Substitutions in a minibinder against a Salinivibrio N-acetyltransferase

The chemical problem at this site is how to bind a surface that is already comfortable in water. Helices, strands and loops present carboxylates, amides and hydroxyls, with nonpolar side chains scattered among them. Any polar group that a binder covers gives up water and needs something in return.

The target is UDP-4-amino-4,6-dideoxy-N-acetyl-beta-L-altrosamine N-acetyltransferase from Salinivibrio, possibly a single domain of it: MQLIFSAVTHADSDTLWHWRNRPAVRQFMYTQHEISHDEHQAWFSHMLANTHRYFYIVYKRVDDQSEKPLGVVNLDLDSGNRTSATWAFYAAPDAPRGSGALMEFGALSLAFETLGVTQLNCEVLSHNQGVVRLHQRFGFRETPQSRQRTFSLPEGKTVEIVCLSLSADEWQQGASALQTKLNIDAVYEQRH

The starting design is a 63-residue minibinder: SRDPNVPNFQILIDGELRQFSLPRGASEEERRRRVEEVRRRYSPEDAERVVRKLERTYKSLRQ

Backbone model:
């Protein structure tokens, strides 16, 4: 099967807004409240103007005529000098089981190969244990700063902020085996 | 566009995303010509990044 990373355009604004606002997504994000349309539009316009931020809608293609949306991936270059980036993702509605692993493989390919970063970072709220485990399966390791910050959920429960990092060298050592295991024939990248 | 017969990828070079493609069914001779062109056109560091991904794309398309 094939993955398509389609760069987000203005036409995708409402799709991102609806997907990001799903309770299944919001419960694991820093912005927990339902995002208003005006709030989203302001953020979306600022995001698209930023030349160091890369947003994609990810599709799985099984045959030549159908593409299933898996979710959204973002990569942010930390300093514009390409030494490090931070990434995150969230799933589309009805994304198939295993979609997170597919998106992660493609995101790491974009970070280390397309953007040429040497270190990739992410932050995960600790109650999102499945995503922490997913990142660790791809070779991410907790940084020394991991779990030192906390976050208060709307219900008053406090969770830790898990900080993870992966190097380009570690990615390169394992990338071919991961690609084979996931049965990914190609990762296509599209810009509009 | 998402043409399934012309796979593509991008490499960030000098602050710009440069697009590269390899048609499905590209011969080994076509692959070699594209590799040689890339090595002539870009610095050794940038060319190696492009060539590595082009080679992996070629191998992936033969499965």
């Amino acid at each position: 099967m094939q993955l398509i990373f389609s760069a987000v355009t203005h036409a995708d604004s409402d799709t991102l807004w609806h997907w990001r606002n799903r309770p299944a997504v919001r419960q694991f994000m820093y912005t927990q409240h339902e995002i208003s349309h005006d709030e989203h539009q302001a953020w979306f316009s600022h995001m698209l103007a930023n030349t160091h931020r890369y947003f994609y809608i990810v599709y799985k293609r099984v045959d030549d005529q159908s593409e299933k949306p898996l979710g959204v991936v973002n990569l942010d270059l930390d300093s514009g000098n390409r030494t490090s980036a931070t990434w995150a993702f969230y799933a589309a509605p009805d994304a198939p089981r295993g979609s997170g692993a597919l998106m992660e493989f493609g995101a790491l390919s974009l970070a280390f190969e397309t953007l040429g970063v040497t270190q990739l970072n992410c932050e995960v709220l600790s109650h999102n244990q499945g995503v922490v485990r997913l990142h660790q399966r791809f070779g991410f390791r907790e940084t020394p700063q991991s779990r030192q910050r906390t976050f208060s959920l709307p219900e008053g429960k406090t969770v830790e902020i898990v900080c993870l990092s992966l190097s380009a060298d570690e990615w390169q050592q394992g990338a071919s085996a991961l690609q084979t295991k996931l049965n990914i024939d190609a990762v296509y990248e599209q810009r509009h | 566009s998402r043409d399934p017969n012309v796979p593509n990828f991008q490499i960030l070079i000098d602050g710009e995303l440069r697009q590269f493609s390899l048609p499905r069914g590209a011969s080994e001779e076509e692959r070699r010509r594209r590799v040689e062109e890339v090595r002539r056109r870009y610095s050794p560091e940038d060319a190696e990044r492009v060539v590595r991904k082009l080679e992996r794309t070629y191998k992936s398309l033969r499965q």

All structures and binding changes here are computed predictions, not laboratory measurements. Each trial alters the template, meaning the best design so far, and is compared with it. Substitutions are always in the binder, and any residue numbered above 63 belongs to the target.

1. Arg49His changes a residue in the binder's second helix that hydrogen bonds to the backbone of target Glu113 and Thr114. Predicted affinity is lower, and the template stays. The variant has no reliable docked position, so its contacts cannot be read. Histidine is shorter and mostly neutral, and probably cannot reach the backbone carbonyls as arginine does.

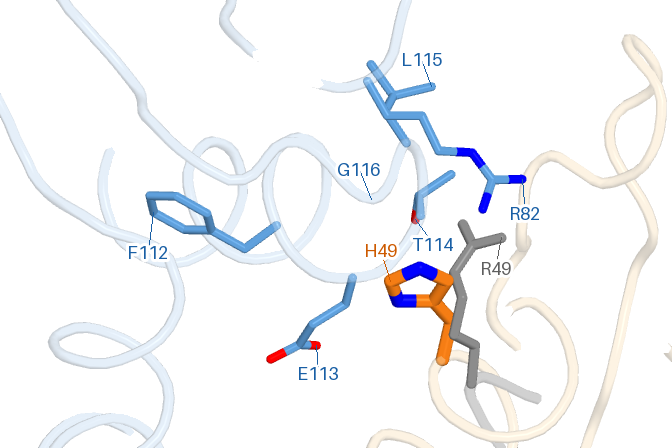
Arg49His beside target Glu113, Thr114 and their neighbors, with the old side chain in gray, the new one in orange and target residues in blue. The close-ups each come from a single predicted structure, whose polar contacts are dashed; the description keeps to bonds found in a majority of the models.

2. Ser60Phe, near the end of the same helix, replaces hydrogen bonds to target Gln179 and the backbone of Asp185. This is expected to enhance affinity, and the variant becomes the template. The binder shifts, and the ring rests against Gln179, Thr180, Ile184 and Asp185. Binder Gln10, Lys53 and Arg56 make new contacts, while Leu17 leaves target Arg191. Covering isoleucine and the carbon-rich parts of polar residues is probably worth more than serine's hydrogen bonds, which compete with water.

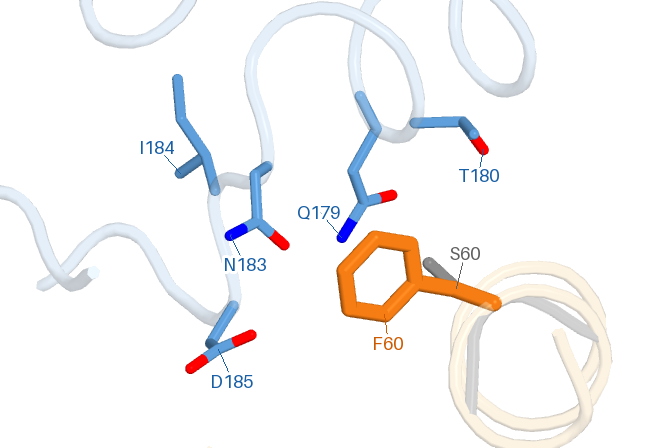
Ser60Phe with target Gln179, Thr180, Asn183, Ile184 and Asp185, the old binder overlaid on the new pose.

3. Pro7Val affects the binder's first strand, where proline only grazes target Tyr188. Predicted affinity is much higher, so Val7 is carried forward with Phe60. Valine itself merely brushes Asp185 and Ala186, but binder Gln10 now lies against Tyr188 and Leu17 returns to Arg191, while Lys53 loses its hydrogen bond to target Ser109. The benefit looks indirect: valine favors strand geometry and restores a backbone NH, which may seat its neighbors better.

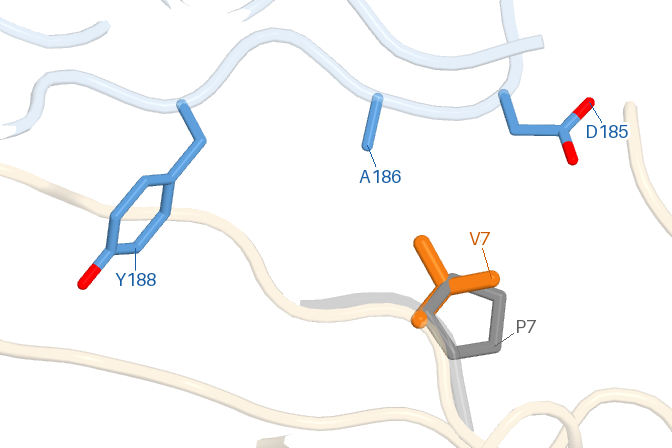
Pro7Val with target Asp185, Ala186 and Tyr188.

4. Arg56Met + Phe60Gln alters two positions on the second helix. Arg56 forms a salt bridge with target Glu113, lies along Ala175 and Ser176, and hydrogen bonds to Gln179, while Phe60 covers Gln179, Thr180 and Asn183 through Asp185. The pair is expected to reduce affinity sharply and is dropped. The binder moves, leaving Met56 in faint contact with Glu113 and Gln60 with Gln179. Binder Gln10 also loses Tyr188 and the Glu189 backbone. Removing either the charge or the ring could be costly, and their shares cannot be separated.

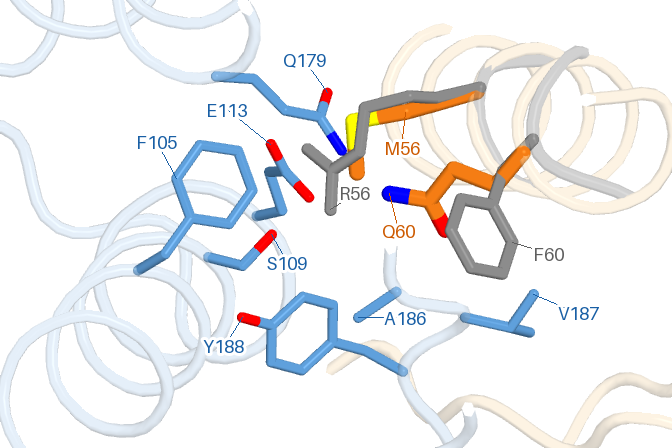
Arg56Met + Phe60Gln near target Glu113, Gln179 and Tyr188, the old binder overlaid on the new pose.

5. Ile11Ser changes a first-strand residue that makes only glancing contact with target Glu113 and Thr114. Predicted affinity falls a long way, and Ile11 stays. Serine gains a hydrogen bond to the Glu113 backbone, but binder Arg49 rearranges and loses its bond to the Thr114 backbone, and Gln10 comes off Tyr188. Isoleucine's bulk probably supports the binder's own structure, which a new hydrogen bond cannot make up for.

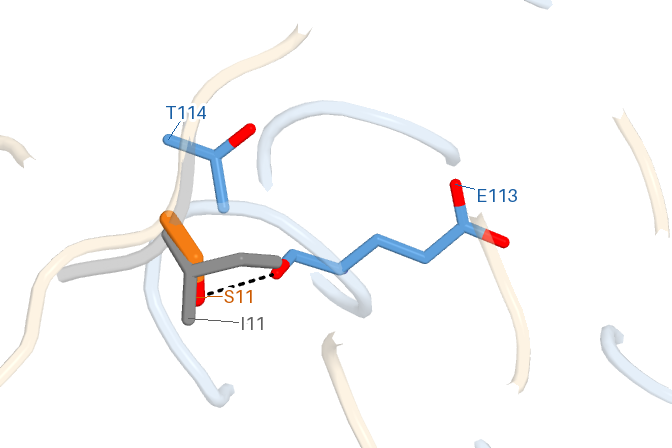
Ile11Ser with target Glu113 and Thr114.

6. Val7Phe + Arg52Glu replaces a valine that brushes target Asp185 and Ala186 and an arginine that both rests on and hydrogen bonds to target Gln172. Predicted affinity is much lower, and neither substitution is kept. No dependable complex emerges. The ring may be too large for its place, or the charge reversal may be unwelcome near an acidic surface, but there are no contacts to decide between these.

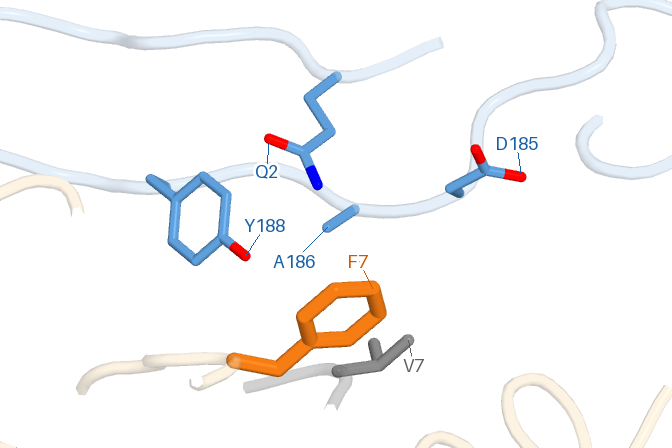
Val7Phe with target Gln2, Asp185, Ala186 and Tyr188.

7. Asn8Leu + Arg52Glu pairs the same charge reversal, at the residue touching target Gln172, with a change at a strand position that just reaches Ala186. This is expected to reduce affinity, leaving the template as it is. Leu8 touches Ala186 no more than asparagine does, and Glu52 keeps only a trace of contact with Gln172, although binder Lys53 regains target Ser109. Losing the arginine is a plausible but unisolated cause. Since Glu52 permits a docked complex here, Phe7 may have contributed to the larger drop in trial 6.

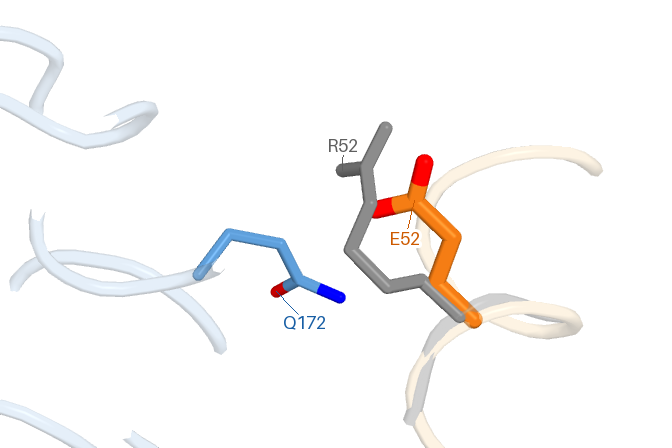
Arg52Glu with target Gln172.

8. Asn8Ile + Gly25Asp again replaces the asparagine that skims target Ala186, along with a loop glycine that has no lasting target contact. Predicted affinity is higher, and both substitutions join the template. Ile8 packs against Tyr188, while Asp25 remains off the interface. A beta-branched, nonpolar side chain suits both a strand and an aromatic neighbor, and it makes a contact that Leu8 does not. That is an appealing explanation, but Asp25 could also contribute through the loop's shape or charge.

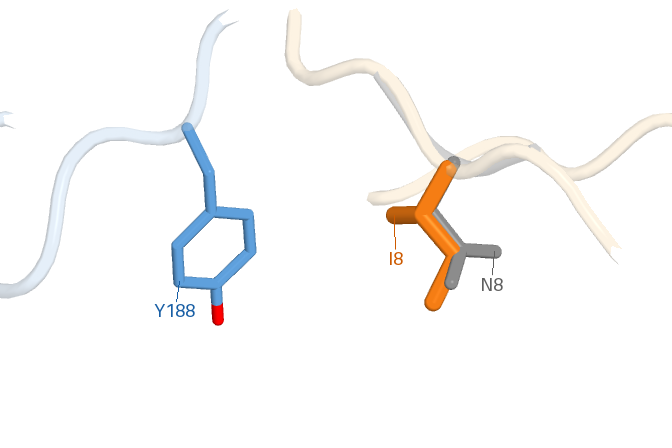
Asn8Ile with target Tyr188.

9. Gln10Pro + Tyr58Phe changes a well-connected strand residue and a helix residue with no consistent target contact. Gln10 hydrogen bonds through its backbone to target Thr114, lies on Tyr188 and bonds to the Glu189 backbone. The combination is expected to reduce affinity greatly and is set aside. Pro10 keeps the Thr114 bond and packs there, but reaches neither Tyr188 nor Glu189, and binder Leu17 slips off Arg191. Phe58 stays clear of the target. The contacts point toward proline, though an internal effect of Tyr58Phe cannot be excluded.

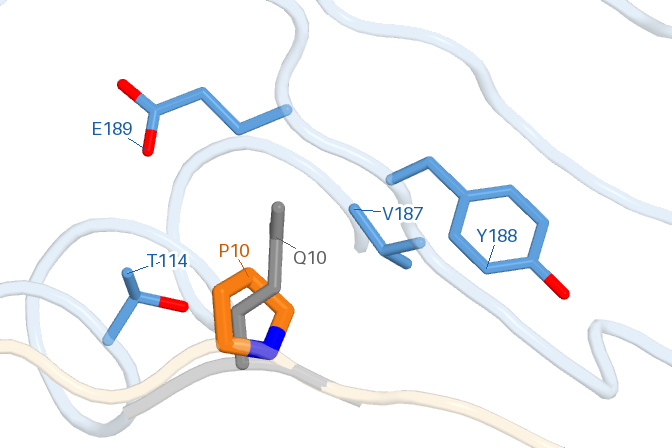
Gln10Pro with target Thr114, Val187, Tyr188 and Glu189.

10. Ile11Val removes one carbon from the residue that grazes target Glu113 and Thr114. Predicted affinity goes down, so isoleucine remains. Valine makes the same light contacts, and the interface offers no explanation. The larger loss with serine fits the idea that nonpolar volume here supports the binder's fold.

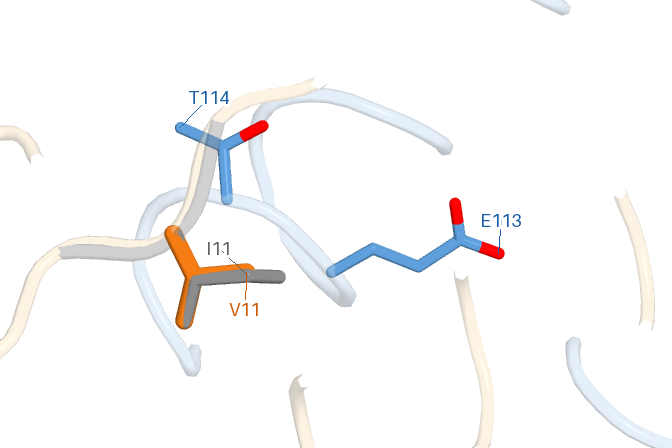
Ile11Val with target Glu113 and Thr114.

11. Leu17Ala shortens a residue in the binder's second strand that packs against target Glu189 and Arg191. A large fall in affinity is predicted, and the template is unchanged. Alanine makes no stable contact, and binder Gln10 loses Tyr188. Leucine probably covers the methylene stems of the charged target residues and helps hold the neighboring strand in place.

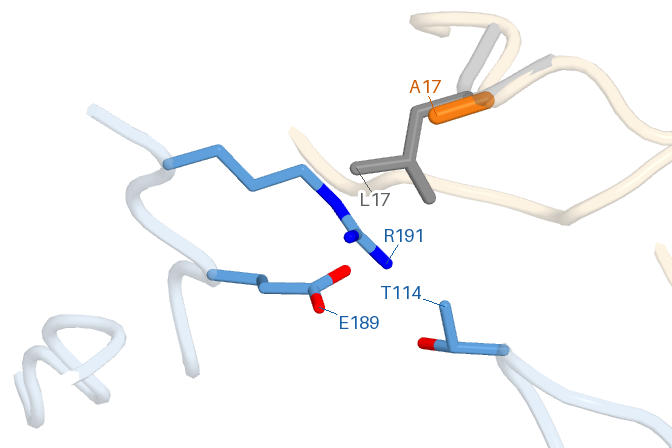
Leu17Ala with target Thr114, Glu189 and Arg191.

12. Gln19Ile, farther along the second strand, replaces a residue at the fringe of target Tyr188. The substitution is expected to reduce affinity and is not kept. Isoleucine makes no persistent contact with the target. So small a contact change explains little, but a nonpolar side chain near an aromatic ring does not necessarily pack on it.

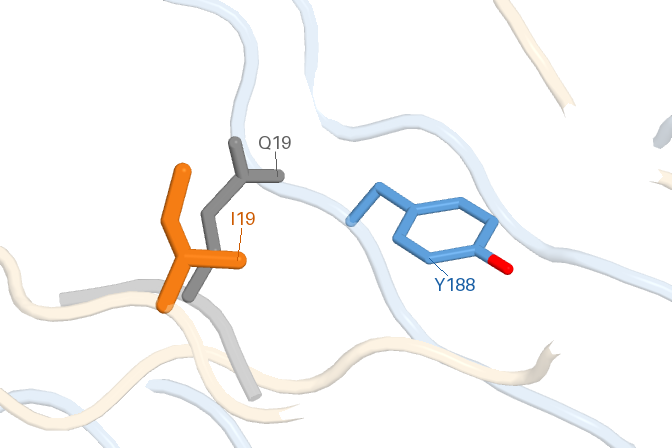
Gln19Ile with target Tyr188.

13. Gln10Val changes only the glutamine that links target Thr114, Tyr188 and Glu189. Predicted affinity is far lower, so Gln10 stays. The backbone bond to Thr114 survives, but the Tyr188 packing and the Glu189 bond disappear, and a new contact between binder Arg2 and Tyr188 does not compensate. Valine suits a strand, so the loss it shares with proline suggests that glutamine's length and amide are what matter.

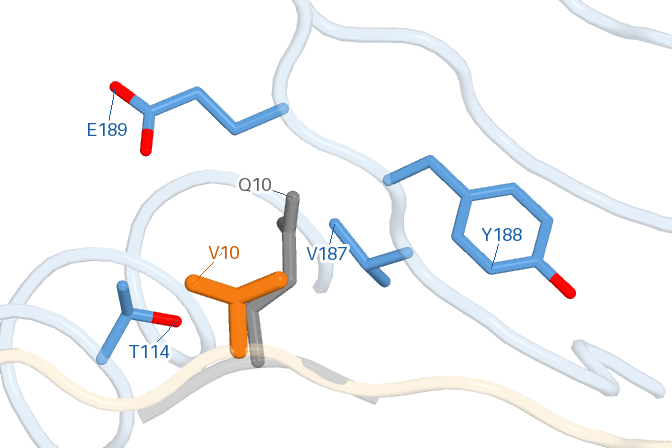
Gln10Val with target Thr114, Val187, Tyr188 and Glu189.

14. Leu17Asp puts a negative charge where leucine rests on target Glu189 and Arg191. This is expected to reduce affinity substantially, and the variant is discarded. Aspartate forms a salt bridge with Arg191 but also sits close to the like charge of Glu189. Binder Gln10 loses Tyr188, and Leu12 loses target Leu115. Repulsion and lost packing probably outweigh the new ion pair.

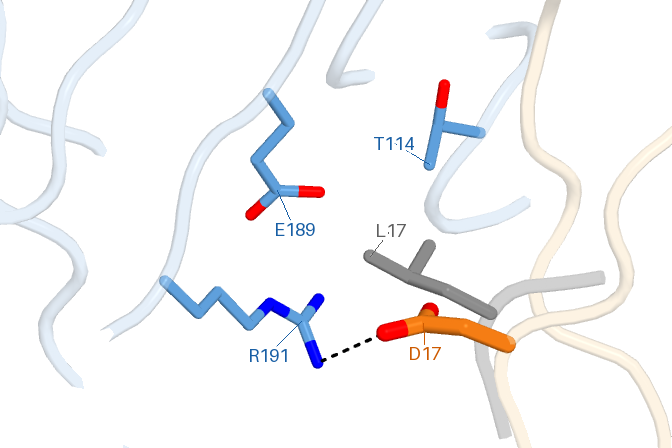
Leu17Asp with target Thr114, Glu189 and Arg191.

15. Leu17Ile swaps the leucine on target Glu189 and Arg191 for its isomer. Predicted affinity is lower, though by less than with alanine or aspartate, and leucine is retained. Isoleucine misses both partners and only skims Thr114. With size and hydrophobicity nearly equal, the likely difference is shape, since leucine branches farther from the backbone.

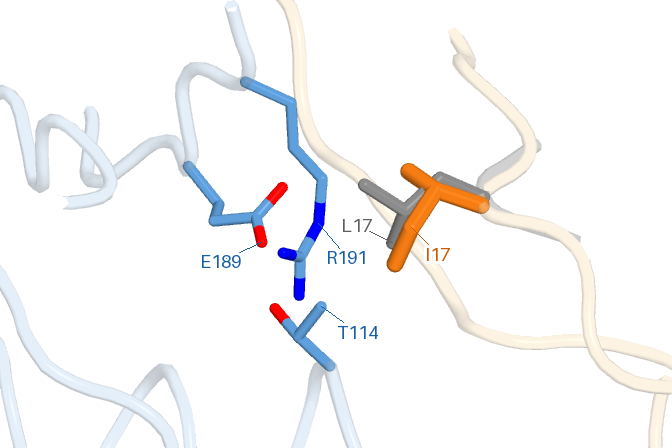
Leu17Ile with target Thr114, Glu189 and Arg191.

16. Arg24Met + Arg56Leu replaces a loop arginine that pairs with target Asp185 and the helix arginine that engages Glu113, Ala175, Ser176 and Gln179. Predicted affinity drops steeply, and the template stands. The variant cannot be placed on the target with confidence. Neither new side chain can form a salt bridge, which is a likely reason, although the effect cannot be assigned to one position.

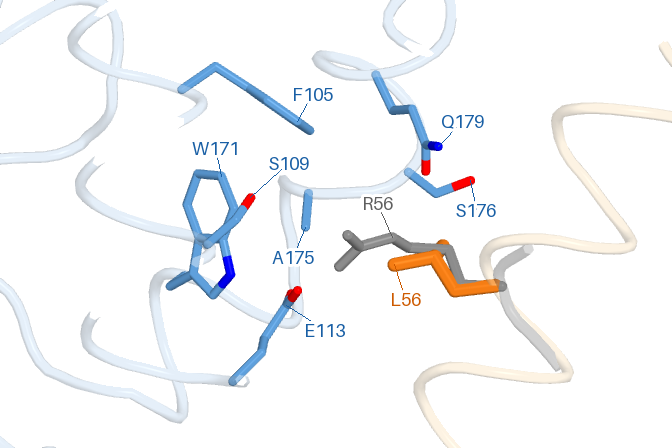
Arg56Leu near target Glu113, Ala175, Ser176 and Gln179, the variant overlaid on the earlier design's pose.

The best design is the one from trial 8, carrying Pro7Val + Asn8Ile + Gly25Asp + Ser60Phe. Its interface is modelled with confidence, and its predicted affinity is much higher than that of the starting design.

Its sequence is: SRDPNVVIFQILIDGELRQFSLPRDASEEERRRRVEEVRRRYSPEDAERVVRKLERTYKFLRQ

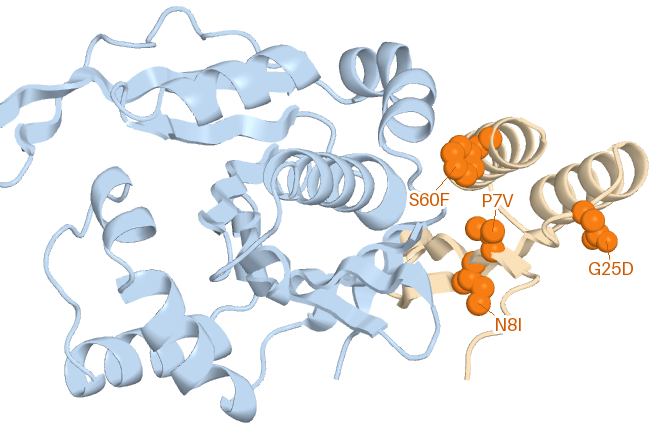
The final complex, with the target in pale blue, the binder in pale orange and side chains that differ from the start as orange spheres.

On the binder's strands, the predictions favor Gln10 reaching target Tyr188 and the Glu189 backbone, with Leu17 lying on Glu189 and Arg191. The backbones of binder Gln10 and Leu12 bond to target Thr114. Valine at 7 and isoleucine at 11 appear to act as supports, and glutamine is preferred to isoleucine at 19. Ile8 adds packing on Tyr188, though its benefit is not separated from that of Asp25.

On the binder's helix, the predictions favor an aromatic ring at 60 against target Gln179, Thr180 and Ile184, and arginine at 49 for the backbone of Glu113 and Thr114. Binder Lys53 and Arg56 pair with target Glu113, Arg52 rests on Gln172, and the loop residue Arg24 pairs with Asp185. Keeping these positive charges looks prudent, although Lys53 is untested and those three arginines are changed only alongside other substitutions.

The predictions argue against proline at 7, short side chains at 10, smaller ones at 11, and a small, acidic or beta-branched residue at 17. They also disfavor gaining a hydrogen bond or salt bridge at the expense of well-fitted nonpolar packing, even on a surface this polar.